Scientist: The surface this nanobody covers is a patch of strands and loops on a mannose-binding lectin from Mycobacteriales.

The target is MGDTLTEGQKLEKGGSLTSNNGAYTLTLQDDGNLVLEARGQAVWSTSTNGQDVVRAEVQTDGNFVLYTSEKPVWHTDTKGKKDVKLVLQDDRNLVLYAADGPAWSSKTETSEPPPPAPEAAAPEPEVAPAAVEEPAPPAGT

The starting binder is DVQLVESGGGLVQPGGSLRLSCAASESSFFSYPLAWYRQGPGEQRELVAVIFGIDVTNYADSVKGRFTISRDNAKNMVYLLMSNLRPEDTAVYYCNRYLGGPWGQGTQVTVSS

What does the patch offer?

Colleague: Numbering each chain sequentially, without an antibody scheme, the target's strands present K85, V87, Q89 and Y97, bordered by loops carrying acidic D3, D90, D91 and D100. Every structure and effect here comes from comparing computed models, not from measurement.

Scientist: In the model, does Y98→I in the binder's CDR3 tighten or loosen the complex?

Colleague: It loosens it greatly. Y98 hydrogen-bonds to the backbone of target A99. Isoleucine's side chain cannot, and the variant finds no reliable placement, though the lost bond need not be the cause.

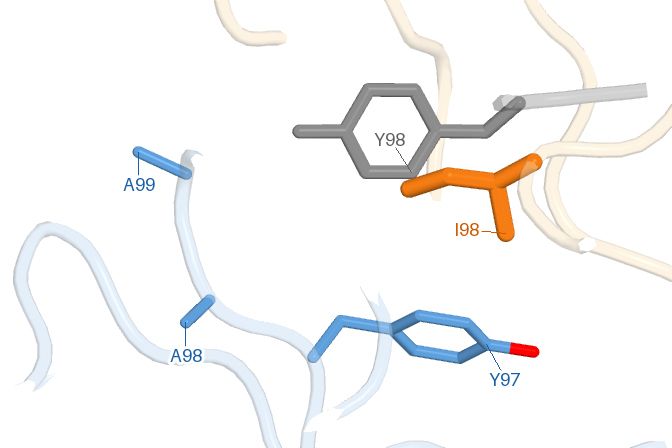
Y98→I beside target Y97, A98 and A99, with the old side chain gray, the new one orange and target residues blue. These views use one predicted model apiece and draw its polar contacts as dashes; a bond that most other predictions lack is treated as absent in the text.

Scientist: Do F30→S and Y32→N together, in CDR1, damage the interface?

Colleague: Yes, predicted binding suffers badly. F30 only grazes target D90, and Y32 brushes Q89, D91 and Y97. With both rings replaced by small polar groups, the docking becomes uncertain. Such light contacts hardly explain the loss.

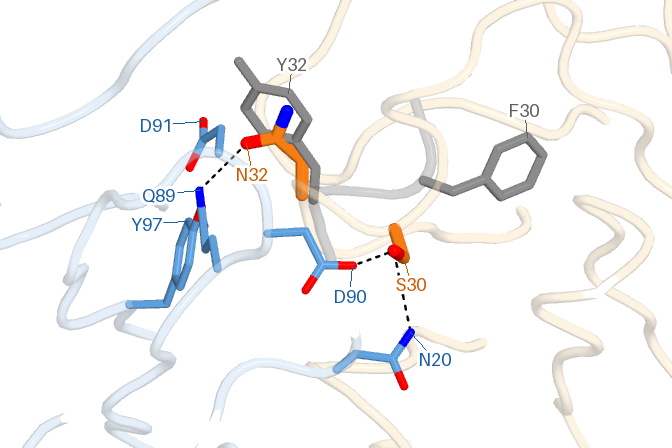
F30→S and Y32→N near target Q89, D90, D91 and Y97.

Scientist: Which binds more tightly, the CDR2 variant G53→L or the current lead?

Colleague: The lead, still our starting design, is predicted to. G53 lies lightly against target D3, T4 and V87, and leucine leaves the pose unresolved. It may lack room or strain the loop.

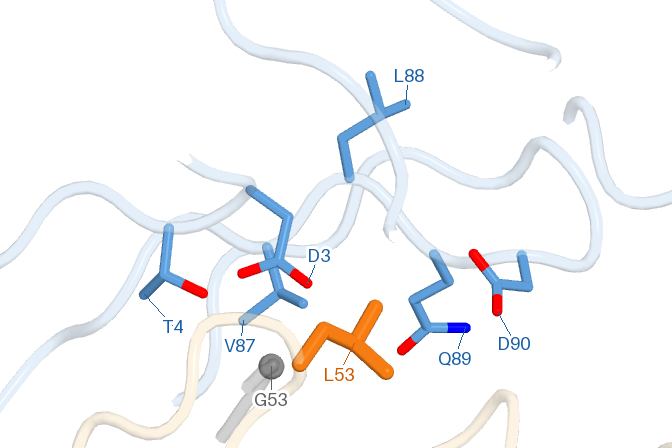
G53→L laid onto the earlier pose, near target D3, T4 and V87.

Scientist: Does P33→I in CDR1, with L99→R in CDR3, make a weaker binder?

Colleague: Much weaker, by prediction. Binder P33 rests on target Y97, and L99 on G101. Trading a rigid ring for a branched chain and adding a charge leaves no dependable pose; either could be responsible.

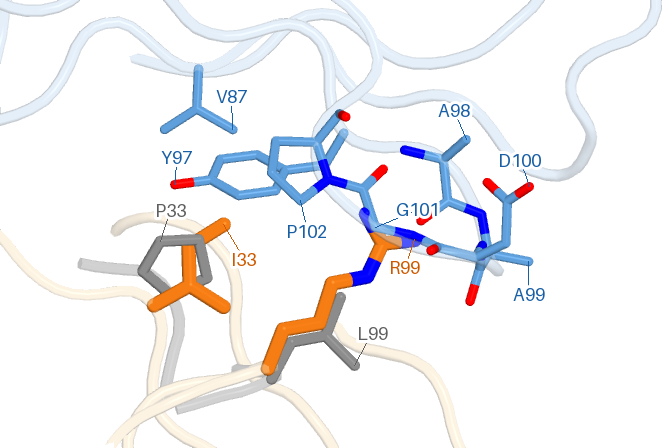
P33→I and L99→R laid onto the earlier pose, near target Y97 and G101.

Scientist: Which way does binding move with Y98→F?

Colleague: Upward in the model, making this the current lead. Without the hydroxyl, the ring lies against target A99 instead of hydrogen-bonding to it. Binder L99 gains contact with D100, while binder D55 comes close to the similarly charged D3. Improved packing may outweigh that repulsion and the lost bond.

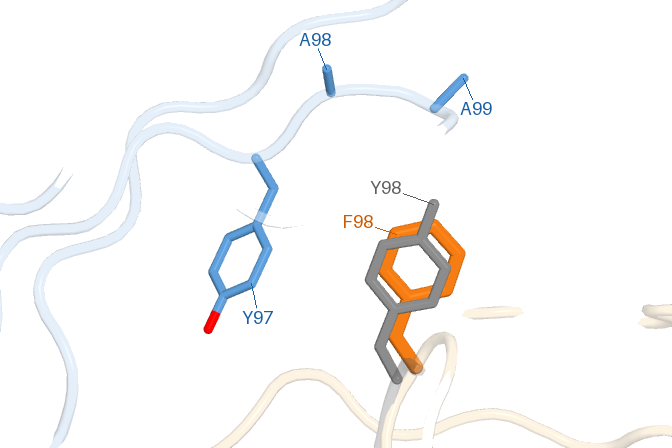
Y98→F beside target Y97, A98 and A99.

Scientist: Does S31→N in CDR1, with F98→Y, give the target a stronger partner?

Colleague: No, a far weaker one is expected. S31 nestles against target D90 and D91, and F98 against A99; the variant has no trustworthy pose. Restoring tyrosine undoes the previous gain, and asparagine may add its own cost.

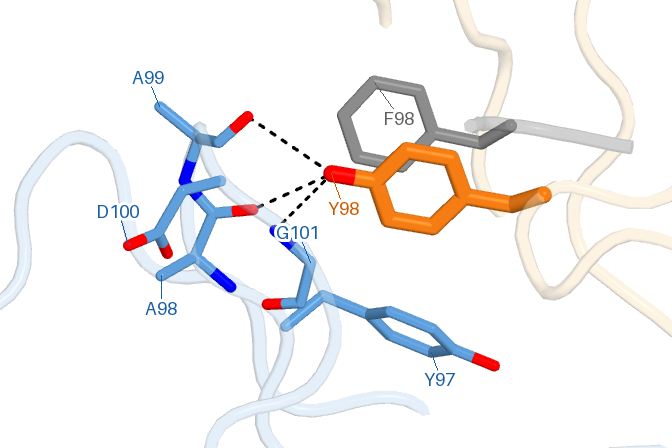
F98→Y near target Y97, A99 and D100.

Scientist: Do S31→T and P33→L tighten or loosen the complex?

Colleague: They loosen the modelled complex sharply. Threonine adds a methyl beside target D90 and D91, and leucine replaces the proline on Y97. The placement becomes unreliable, and the effects cannot be separated.

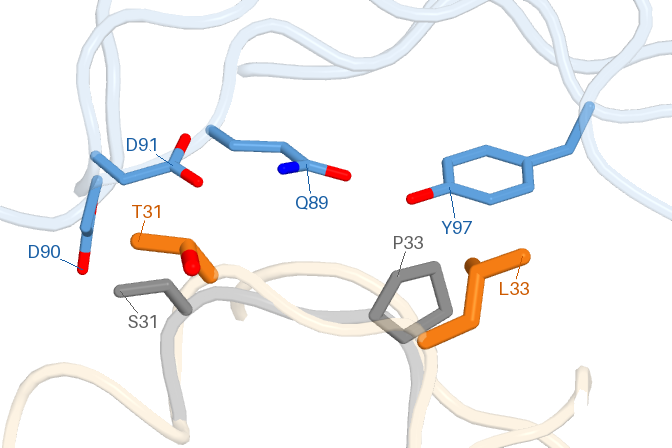
S31→T and P33→L laid onto the earlier pose, near target D90, D91 and Y97.

Scientist: Does S31→N alone harm the interface?

Colleague: Yes, binding likely suffers. Asparagine meets target D90 and D91 just as serine does, so the contacts don't explain it. Its longer amide may fit this acidic loop less comfortably.

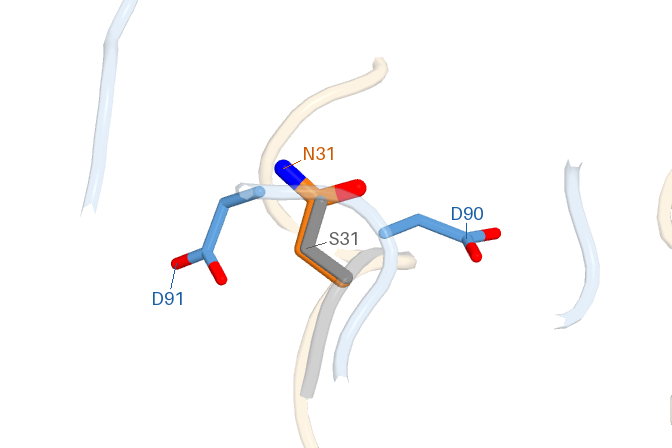
S31→N beside target D90 and D91.

Scientist: Which holds more tightly, the P33→S variant or the lead?

Colleague: The lead, by a wide predicted margin. With serine, the model cannot settle on a pose. This isolates position 33, suggesting that proline's nonpolar ring against target Y97, or its stiffening of the backbone, matters.

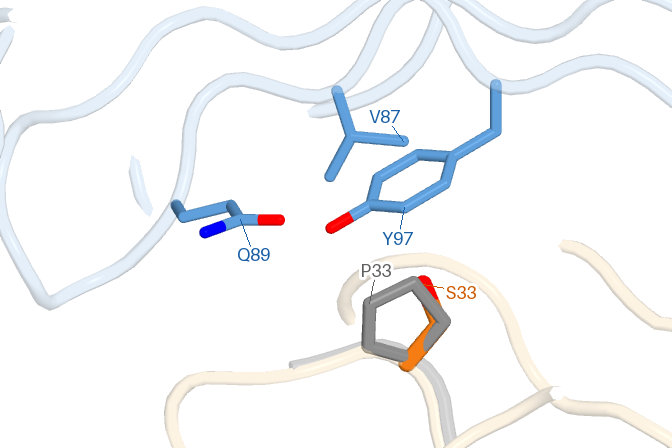
P33→S laid onto the earlier pose, near target V87, Q89 and Y97.

Scientist: Is the binder weaker with S31→T and F98→Y?

Colleague: Yes, far weaker in the prediction. Serine's fit against target D90 and D91 and phenylalanine's against A99 give way to uncertain docking. The reversion at 98 again clouds threonine's share.

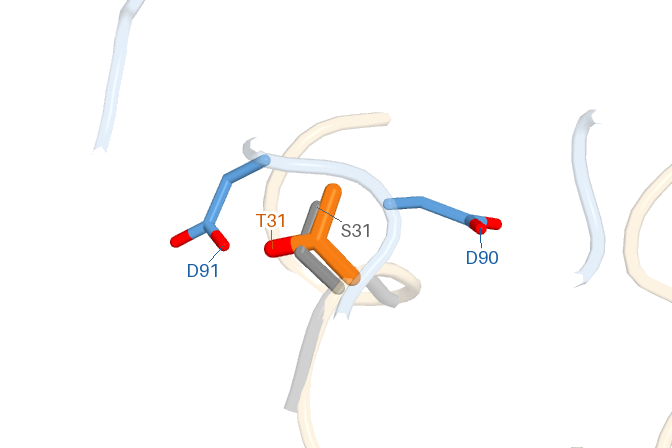
S31→T beside target D90 and D91.

Scientist: What direction does F98→L take binding?

Colleague: Steeply downward, as computed. F98 lies against target A99, whereas leucine yields no credible pose. Isoleucine behaves similarly, so a branched aliphatic chain seems a poor stand-in for the ring in these designs.

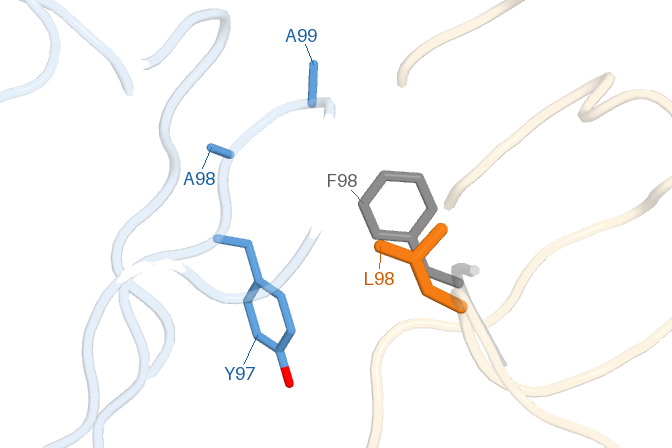
F98→L beside target Y97, A98 and A99.

Scientist: Do I54→R in CDR2, F98→Y and L99→F together make a stronger partner?

Colleague: Yes, a stronger predicted partner, and all three carry forward. R54 keeps isoleucine's backbone hydrogen bond to target D3 and its contact with N20. Y98 now leans on Y97, and F99 spreads across A99, D100, G101 and P102, where leucine meets D100. The unfavorable D55–D3 approach disappears, though binder F52 loses Y97 and V56 loses T6. Broader coverage may help, but no single change can claim the credit.

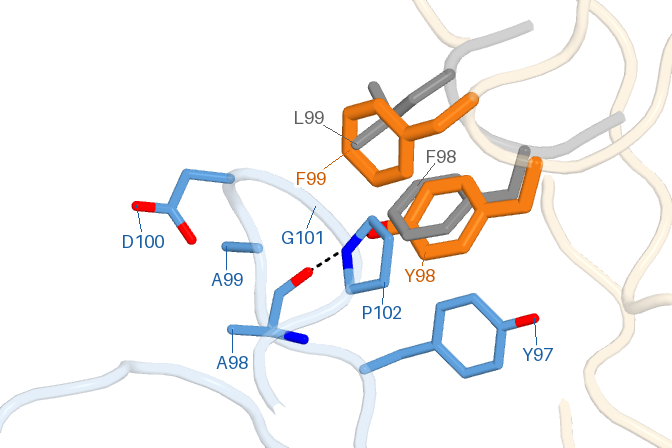
F98→Y and L99→F along target Y97 through P102.

Scientist: Do Y32→W, R54→L and, also in CDR2, V56→I tighten or loosen things?

Colleague: They loosen the computed complex greatly, and the binder docks differently. W32 presses on target Y97 and G101, where tyrosine only skims Q89, D91 and Y97. L54 leaves D3 and N20 for E109, T110 and S111, while I56 leaves T4 and K85 for D90, D91 and S111. The new contacts apparently cannot replace CDR2's original footing.

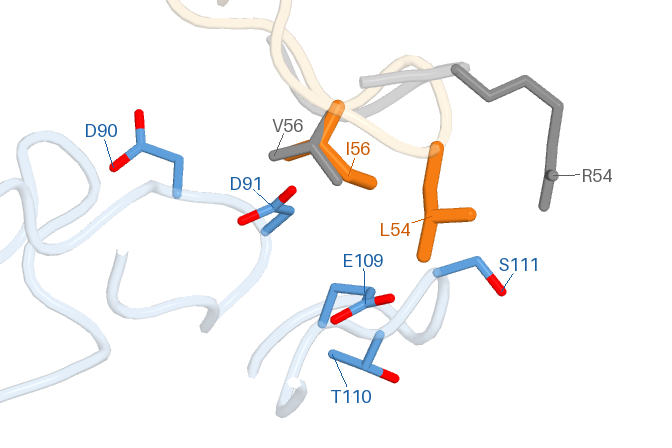
R54→L and V56→I near target D90, D91 and E109 through S111, with the old binder laid onto the new pose.

Scientist: Do F30→Y and the CDR2 change F52→W damage the interface?

Colleague: Yes, predicted binding drops heavily, and the pose shifts. Y30 has no lasting contact in place of the light touch on target D90. W52 keeps K85 and gains Y97 but gives up V87. Binder V56 also loses K85, and Y98 loses Y97. Either change could drive the shift.

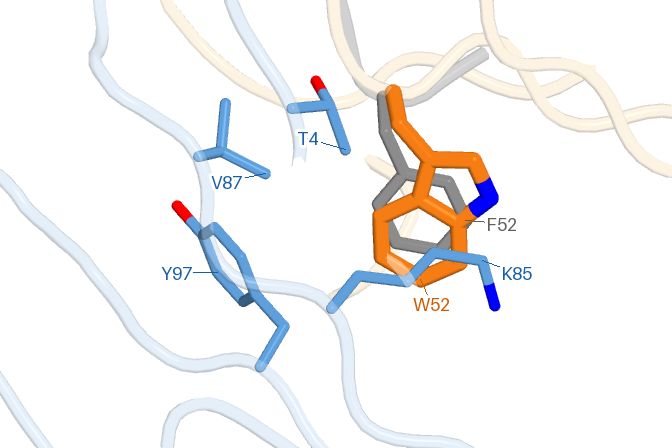
F52→W near target K85, V87 and Y97.

Scientist: Which binds more tightly, the lead or a variant with Y32→R and F52→W?

Colleague: The variant is predicted to, and becomes the current lead. R32 sits against target Q89, which tyrosine only grazes, and W52 spans K85, V87 and Y97. Binder P33 gains V87, N58 hydrogen-bonds to K85, and Y98 to the A99 backbone, although V56 loses K85 and F99 loses P102. Tryptophan's broad ring plausibly suits these strands, but its value seems to depend on the accompanying changes.

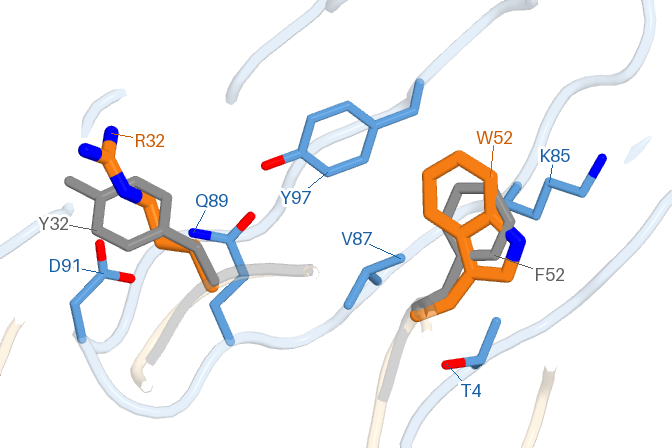
Y32→R and F52→W near target K85, V87, Q89 and Y97.

Scientist: Does R32→S make this a weaker binder?

Colleague: Yes, much weaker in the model. Serine only brushes target Q89 and Y97. Binder S31 trades its backbone bond and packing with D90 for a bond to Q89, and P33 loses V87. New contacts from binder N73 to D90 and F99 to Y97 don't compensate. Arginine's reach probably helps seat CDR1.

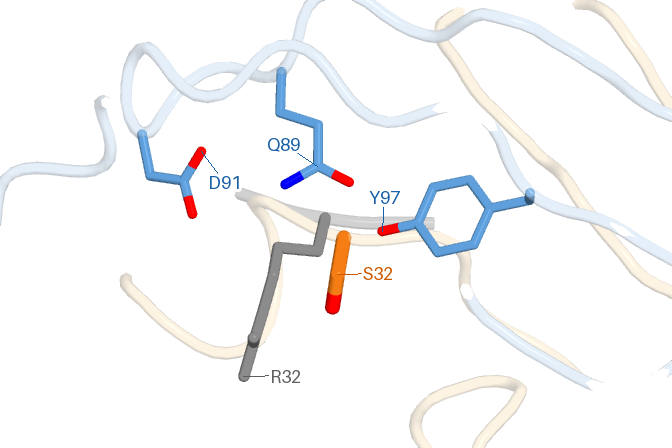
R32→S near target Q89, D91 and Y97.

Scientist: Which way does binding go with S31→V, W52→F and Y98→K?

Colleague: No clear predicted change, so the lead stays. V31 still meets target D90 and D91, without the backbone bond, and F52 covers the same residues as tryptophan. K98 merely skims A99, giving up Y97 and the hydrogen bonds. Binder R32 loses Q89, and P33 loses V87 and Q89. Gains from binder V56 to K85, N73 to D90 and F99 to Y97 may offset this.

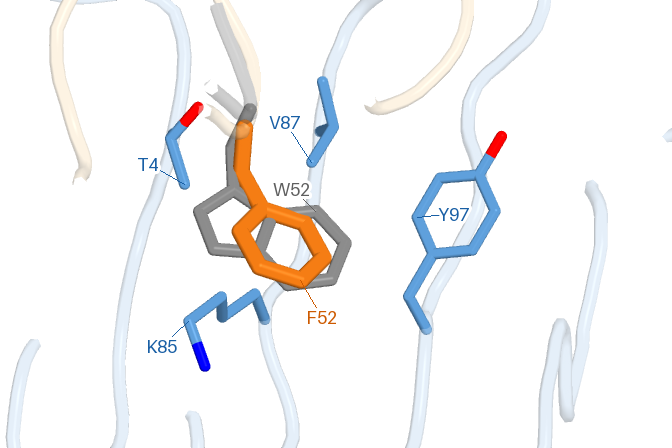
W52→F near target K85, V87 and Y97.

Scientist: Which design is best overall?

Colleague: The one carrying Y32→R, F52→W, I54→R and L99→F, with a confidently modelled interface and far better predicted binding than the start.

Its sequence is DVQLVESGGGLVQPGGSLRLSCAASESSFFSRPLAWYRQGPGEQRELVAVIWGRDVTNYADSVKGRFTISRDNAKNMVYLLMSNLRPEDTAVYYCNRYFGGPWGQGTQVTVSS

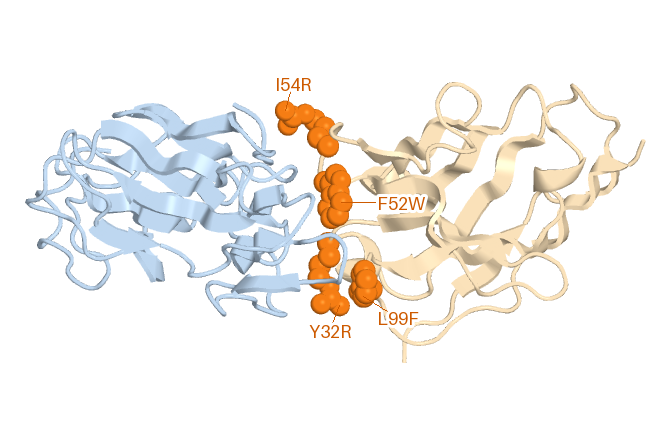
The final complex, target pale blue and binder pale orange, with side chains that differ from the start as orange spheres.

Scientist: What does this target want from a binder?

Colleague: The predictions favor covering the target's strands with binder P33 and an aromatic at 52, against V87 and Y97, with a long arginine at 32 reaching Q89 and N58 bonding to K85. Around the edges, they favor compact S31 beside D90 and D91, glycine at 53, a backbone bond from 54 to D3, and F99 over target A99 through G101. Position 98 does well with tyrosine or phenylalanine, depending on its neighbors, though lysine is tolerated in one combination.

They argue against replacing P33, and against asparagine at 31, serine at 32, leucine at 53, and leucine or isoleucine at 98. Changes at 30, tested only in pairs, also fare poorly.